A methionine on one of the helices of bacterial glutamate racemase, with histidines, a leucine and a tyrosine nearby and charged side chains farther out, was the most distinctive feature of the site in this design problem. The enzyme makes the D-glutamate that bacteria need for their cell wall.

The target sequence was: MIGVFDSGVGGLTVLQALRKRLPQREFLYVGDTARAPYGRKPAAMVAGFACEIADYLCGRGVEAIVVACNTASAVALPELERRCKVPVWGVVDAGVEAATRMTRTGHIGVIATRATIASAAYQRRLEARGLRVWARECPMLVHLVEEGLAESEEADVLSRHYLSGRPEIDTLILGCTHYPLLRASLQRAAGGHVRLVDSASVTAERVAAAMTDEGNGRVTYYATGDTKAFAHTARMMGEGHAVHAIELRDAA

The starting design, a helical minibinder of 63 residues, was: SKFKEFIKRVVKGEADPEDQEILVDVIDDLKDKGVDVDEDSDPKEIMKALVKEFDLDIDVDKL

Predicted complex (target, then binder):
Amino acid sequence: MIGVFDSGVGGLTVLQALRKRLPQREFLYVGDTARAPYGRKPAAMVAGFACEIADYLCGRGVEAIVVACNTASAVALPELERRCKVPVWGVVDAGVEAATRMTRTGHIGVIATRATIASAAYQRRLEARGLRVWARECPMLVHLVEEGLAESEEADVLSRHYLSGRPEIDTLILGCTHYPLLRASLQRAAGGHVRLVDSASVTAERVAAAMTDEGNGRVTYYATGDTKAFAHTARMMGEGHAVHAIELRDAA
Amino acid sequence: SKFKEFIKRVVKGEADPEDQEILVDVIDDLKDKGVDVDEDSDPKEIMKALVKEFDLDIDVDKL
Repeated sequence: MIGVFDSGVGGLTVLQALRKRLPQREFLYVGDTARAPYGRKPAAMVAGFACEIADYLCGRGVEAIVVACNTASAVALPELERRCKVPVWGVVDAGVEAATRMTRTGHIGVIATRATIASAAYQRRLEARGLRVWARECPMLVHLVEEGLAESEEADVLSRHYLSGRPEIDTLILGCTHYPLLRASLQRAAGGHVRLVDSASVTAERVAAAMTDEGNGRVTYYATGDTKAFAHTARMMGEGHAVHAIELRDAA
Repeated sequence: SKFKEFIKRVVKGEADPEDQEILVDVIDDLKDKGVDVDEDSDPKEIMKALVKEFDLDIDVDKL
């Protein structure tokens, strides 16, 4: 089975992409909703949370870990790779690859959480490929999604705000697992000429290239916070009819 | 709107713990835009600044 984790429900977009590529694989999904959002937290704290979740998943006997969270991928991936005896995939490299495939001008935008932008994880990788990058923190966007406002007028207003003043770009990386849920508003704000990309499809492609499609096809969902709230949002996305509570060492 | 109700709760001193987390992000966003606010600022003035900087169609004084 493959372990997948995110700070919240947004990582279900990565899980859905994985399930499309590996429909026979068993998955364990952990949403760390009790400690969400990660995007404002110090890098060391996020890395500690990621290590705790990885230890839990390894204790469950996972064969691999997918770090669906952009913030955790940006700040914790090297530590997780050292710590875990199984393959670990993050989503930052996949997002960079998706944008590289898509761009015709080499002018890339990245929107993400404060912690992700501050890490420079996207910026360094894009610049190393000779691409020009514009990066913007968008702290309020996660709150819109978590409040069920992804299809709201507020989502349009804040999307326009965060994308205002940008230079010319032809590709925009959605550098948070929550942002694909805002795709309609972000597309309207960016304009029809800007292509929106996320990490989900390329992450799933990379995992499927390395792992065989075998198993019982089951998905088990865990949340560290309110399981009813998690289950409600997950069902809206076509995931998780039963969500189990877990308690991590730090949650006590 | 739900966003309008958030602003109303904050201005009236009725912010719940979830509202308080959002408010921290609002203050940080405003600081990044050069607005002189912090956690000790008048909540009504923070919300007015939010409405102004994000060009929202909300009149804080009428909430």

Every contact and outcome here came from predicted structures and a calculated assessment of their interface, and none was measured. Each candidate was made from the best design so far, which I call the parent, and compared with it. The starting design was the first parent, and the prediction could not place it on the target with any confidence.

The first candidate, I22Q in the binder's second helix, scored below the parent. Neither the isoleucine nor the glutamine version had a reliable position on the target, so there were no contacts to explain the difference. Ile22 was kept.

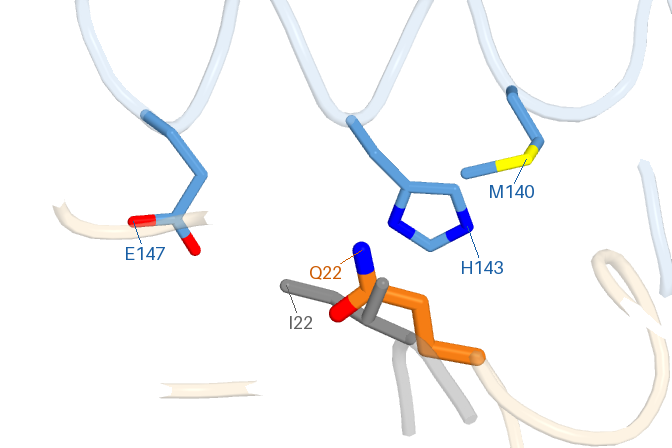
I22Q is shown with the old side chain in gray, the new one in orange, and target residues Met140, His143 and Glu147 in blue. The close-ups each come from a single predicted structure, whose polar contacts are dashed; the description keeps to bonds found in a majority of the models.

D29L, farther along the same helix, scored far above the parent. Where the aspartate version had no dependable placement, Leu29 now nestled against the target's Met140, Leu158, His161 and Tyr162. Those side chains offered a largely nonpolar and aromatic surface. Burying a carboxylate there would mean stripping away its water with little in return, so the likely gain came from replacing it with a hydrocarbon of suitable size. This candidate became the parent.

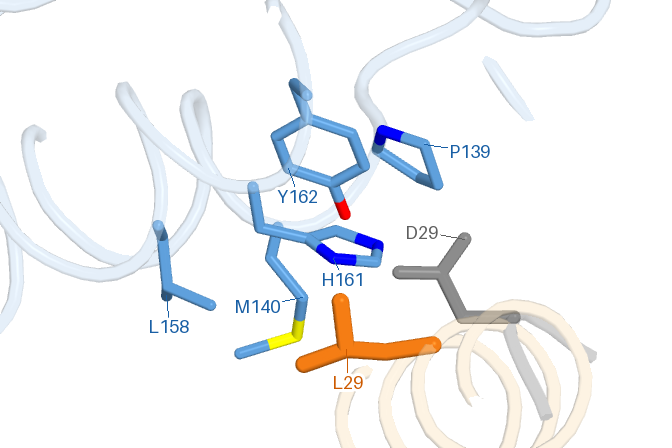
D29L is shown beside target residues Pro139, Met140, Leu158, His161 and Tyr162.

The calculation strongly disfavored L29E. The leucine's contacts with the patch around the target's Met140 were gone, and the binder could no longer be placed with confidence. Glutamate is a carbon longer than aspartate but carries the same charge, which suggested that extra reach could not make an acid suit this surface.

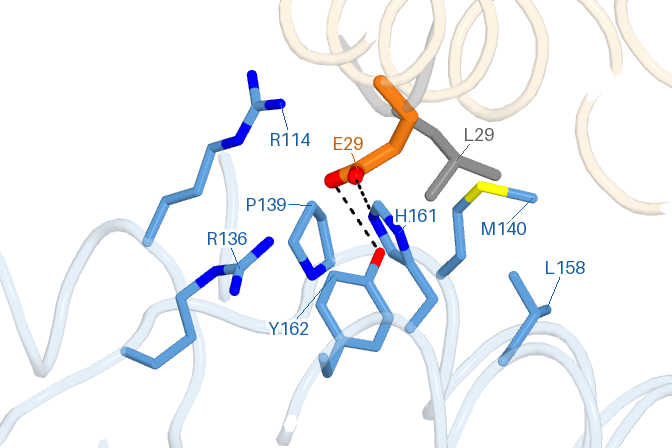
L29E is shown with target residues including Arg114, Arg136, Met140, His161 and Tyr162.

L29H also fell far below the parent. Leucine had lain against the target's His161 and Tyr162, and one might imagine a histidine stacking with those rings, but no trustworthy arrangement of the complex emerged. Histidine is usually neutral, so charge was probably not the whole problem at this position. Its polar nitrogens or its flat, rigid shape may have been enough to spoil the fit.

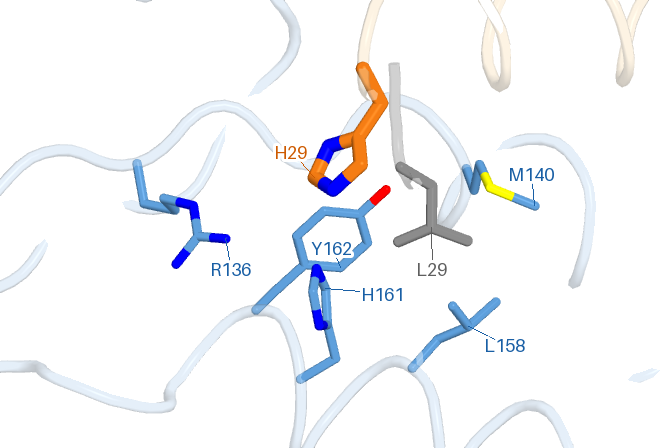
L29H is shown among target residues Arg136, Met140, Leu158, His161 and Tyr162.

With L29A, the candidate scored below the parent, though less severely. Ala29 only grazed the target's Met140, His161 and Tyr162 and did not reach Leu158. My reading was that a small nonpolar group was compatible with the patch but left it underfilled, whereas the polar ones unsettled the whole placement. Leu29 stayed.

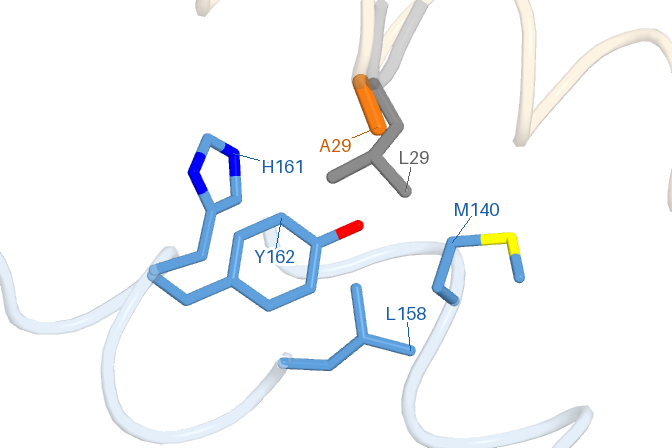
L29A is shown against target residues Met140, Leu158, His161 and Tyr162.

D28T, at the neighboring binder position, scored about level with the parent. Asp28 had formed a salt bridge with the target's Arg114, while Thr28 found no consistent partner, and the binder's Asp25 also lost touch with the target's Met140. The salt bridge apparently contributed little on balance, as can happen when water competes for both charges. The mutation was not carried forward.

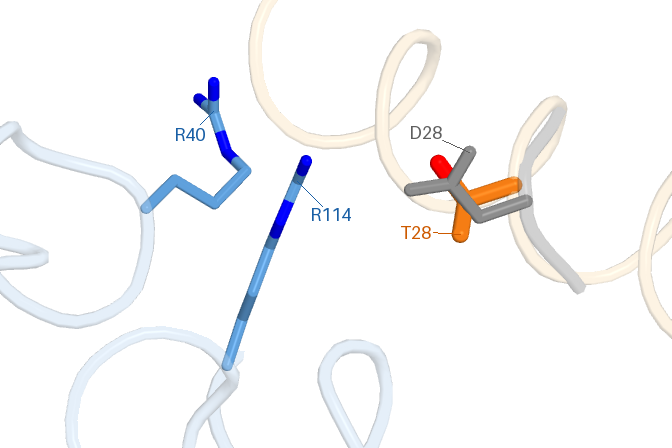
D28T is shown with the target's Arg40 and Arg114.

V26I, also in the second helix, was neither favored nor disfavored. Valine and isoleucine both rested on the target's Met140. Both are nonpolar and branched at the beta carbon, and the added carbon reached no new target residue, so the parent kept Val26.

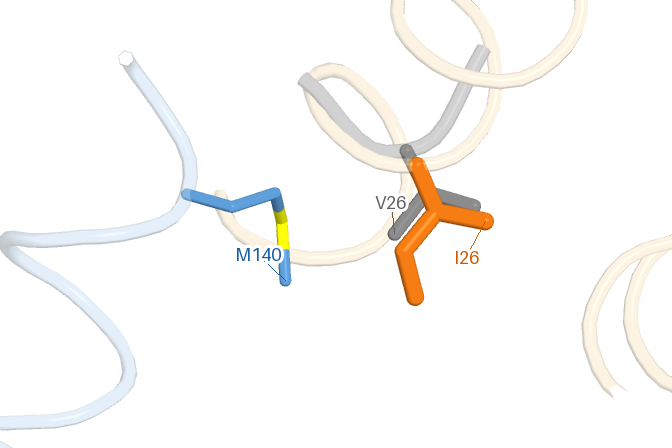
V26I is shown next to the target's Met140.

The next candidate combined E18K and V24L in the second helix, and it scored above the parent. The binder's Glu18 had sat close to the target's Glu147, putting like charges together, whereas Lys18 lightly brushed the target's Ala36 and Glu146. At position 24, valine had hardly reached the target's Arg40, and the longer leucine lay properly against it. Relief of charge repulsion and better packing along the arginine were both plausible causes, but neither mutation was tried alone, so the credit could not be divided. Both went into the new parent.

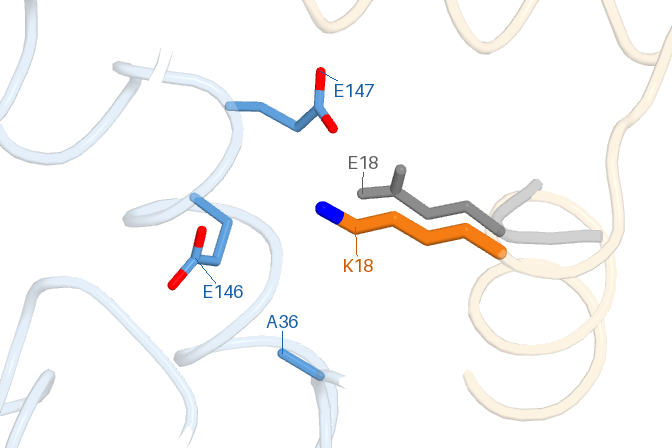
E18K is shown with target residues Ala36, Glu146 and Glu147.

D25K dropped the candidate far below that parent. Asp25, in the middle of the second helix, had made a salt bridge with the target's Arg40 and a hydrogen bond to His143, while fitting against Pro139, Met140 and His143. With lysine there, the prediction lost any confident placement. The reversal probably set a positive charge against the arginine and removed a hydrogen bond acceptor at the same time. Compare this with position 29: only a helical turn apart, one site suited an aspartate and the other did not.

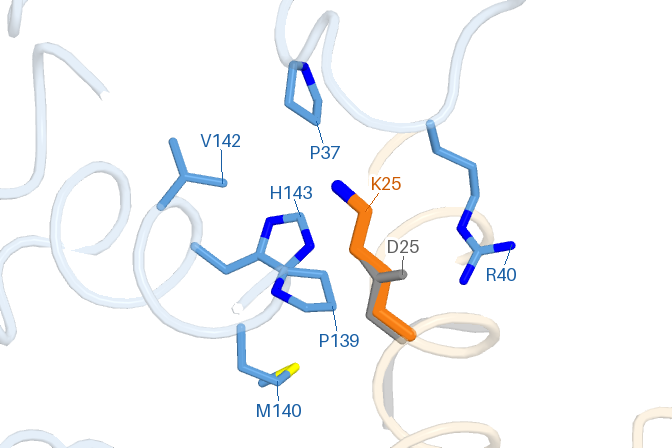
D25K is shown laid onto the parent's pose, with target residues including Arg40, Pro139, Met140 and His143.

The calculation favored L56F, in the loop after the binder's third helix. Leu56 had contacted only Glu154 of the target. Phe56 kept that contact and extended to Val157 and Leu158 on the same target helix. The broader ring presumably covered nonpolar surface that leucine could not reach, and this candidate took over as the parent.

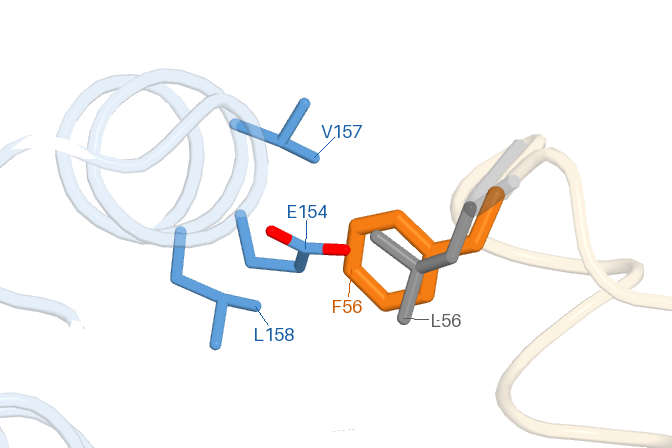
L56F is shown alongside target residues Glu154, Val157 and Leu158.

L50F, within the third helix, scored above the parent too. Leu50 had made no lasting contact with the target, but Phe50 reached its Leu158. Contacts also shifted elsewhere: the binder's Phe6 settled against the target's Glu147 and Leu149, while the binder's Ile22 and Leu29 lost the target's Met140 and Leu158, respectively. The benefit may therefore have come from a small reseating of the whole binder as well as from the ring itself. Phe50 was carried forward.

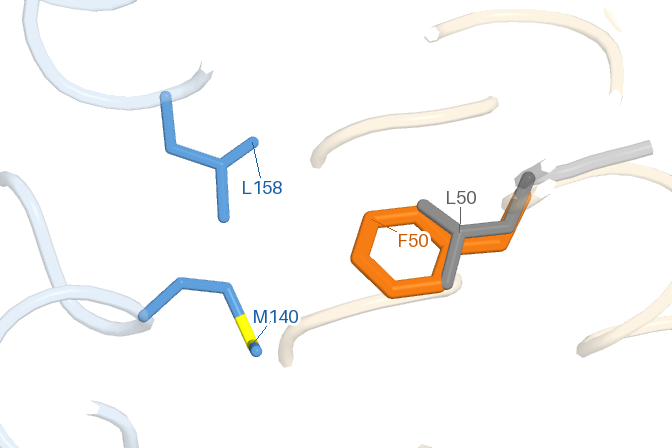
L50F is shown with the target's Met140 and Leu158.

I22H came out below the parent. Ile22 had leaned on the target's His143, and His22 kept that contact and even added a hydrogen bond to it, but the binder's Phe6 came away from the target's Leu149. A new hydrogen bond need not repay the cost of taking a polar group out of water. Glutamine had also been disfavored here, although in a design without reliable placement, so both results fitted a preference for a nonpolar side chain.

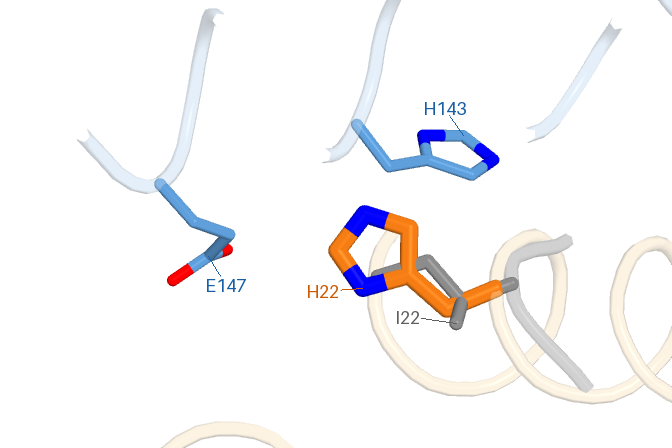
I22H is shown near the target's His143 and Glu147.

Together, F50V and F56Q were heavily disfavored by the calculation. Val50 no longer reached the target's Leu158, and Gln56 merely skimmed Glu154, giving up Val157 and Leu158. The binder's Leu29 regained its contact with Leu158, but in the first helix Phe3 and Phe6 both lost the target's Leu149, and Phe6 lost Glu147 as well. This candidate could not show which mutation cost more. It did agree with the earlier single mutations, in which each phenylalanine had been favored over leucine.

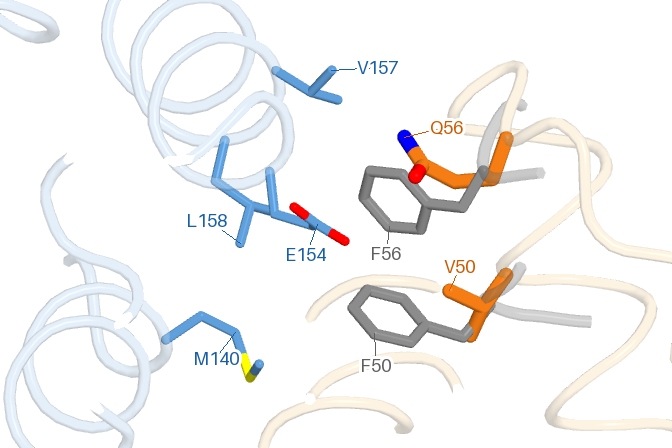
F50V and F56Q are shown with target residues Met140, Glu154, Val157 and Leu158.

K2R, near the start of the first helix, left the standing essentially unchanged. Lys2 had lain against the target's Leu149, and Arg2 touched both that residue and Gly148 in the same loop. Either long, positively charged side chain seemed able to do the job, and the parent retained Lys2.

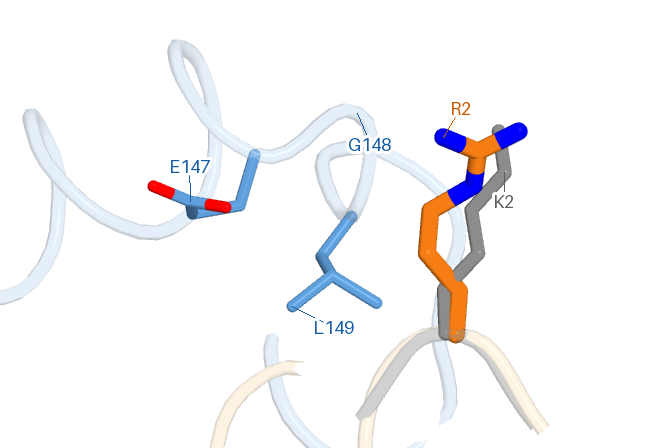
K2R is shown beside target residues Glu147, Gly148 and Leu149.

A candidate carrying F6Y in the first helix and L29V in the second scored below the parent. Phe6 had sat against the target's Glu147 and Leu149, whereas Tyr6 held no stable contact. Val29 kept the leucine's contacts with the target's His161 and Tyr162 and added Met140. Elsewhere, the binder's Arg9 lost its salt bridge to the target's Glu147, and Phe50 and Phe56 both parted from the target's Leu158. The added hydroxyl or the shorter branched side chain could have shifted the binder, but their effects could not be separated. Neither was kept.

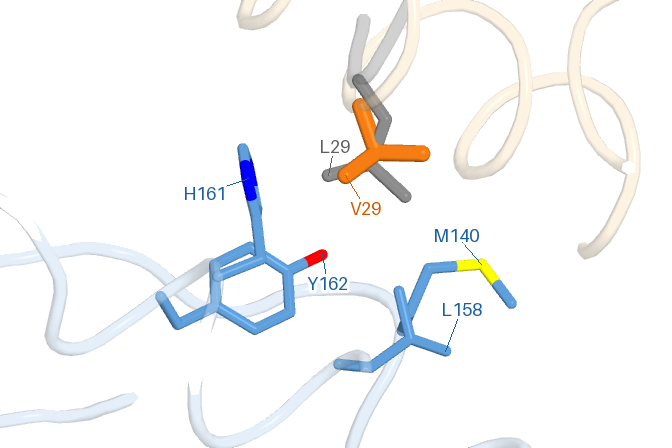
L29V is shown among target residues Met140, Leu158, His161 and Tyr162.

F3M, in the first helix, was disfavored. Met3 touched the same target residues as Phe3, Leu149 and Glu154, so its own partners did not explain the result. However, the binder's Phe6 lost the target's Glu147 and Leu149, and Arg9 lost its salt bridge to Glu147, while Ile22 regained contact with the target's Met140. The rigid ring may have held the first helix in position better than a flexible methionine could.

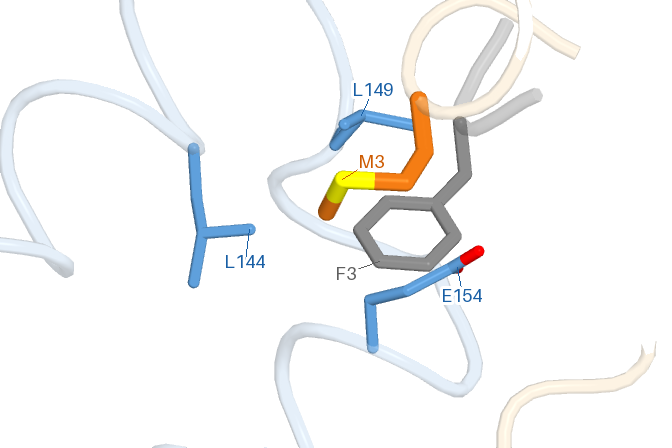
F3M is shown with target residues Leu144, Leu149 and Glu154.

The best design overall was thus the parent produced by L50F, carrying E18K, V24L, D29L, L50F and L56F. It scored far above the starting design, and its interface was predicted with confidence.

Its sequence was: SKFKEFIKRVVKGEADPKDQEILLDVIDLLKDKGVDVDEDSDPKEIMKAFVKEFDFDIDVDKL

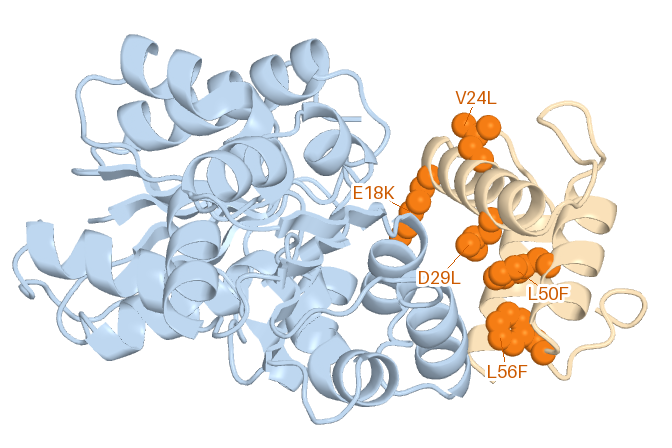
The whole final complex is shown with the target in pale blue, the binder in pale orange, and the side chains that differ from the start as orange spheres.

What the predictions favored against this target was, first, a medium-sized nonpolar side chain at binder position 29, facing the target's His161 and Tyr162 near Met140. Leucine did best of those tried, alanine seemed too small, and aspartate, glutamate and histidine were the ones to avoid. They also favored phenylalanines at binder positions 50 and 56, covering the target helix around Leu158, and disfavored trading that pair for smaller or polar residues. On the target's Leu149, phenylalanine was preferred to methionine at binder position 3, and Phe6 lay against the same residue, although it was never changed alone. Isoleucine at position 22 suited the target's His143 better than histidine did.

Around those nonpolar contacts, the predictions favored charges matched to their neighbors. That meant aspartate rather than lysine at binder position 25, facing the target's Arg40 and His143. It also meant Lys18, which formed a salt bridge with the target's Glu147 in the final model, together with Leu24 against Arg40, a combination judged only as a pair. Binder positions 2, 26 and 28 tolerated the one substitution tried at each, which made them the likeliest places for variation while Leu29, Asp25 and the phenylalanines stayed fixed.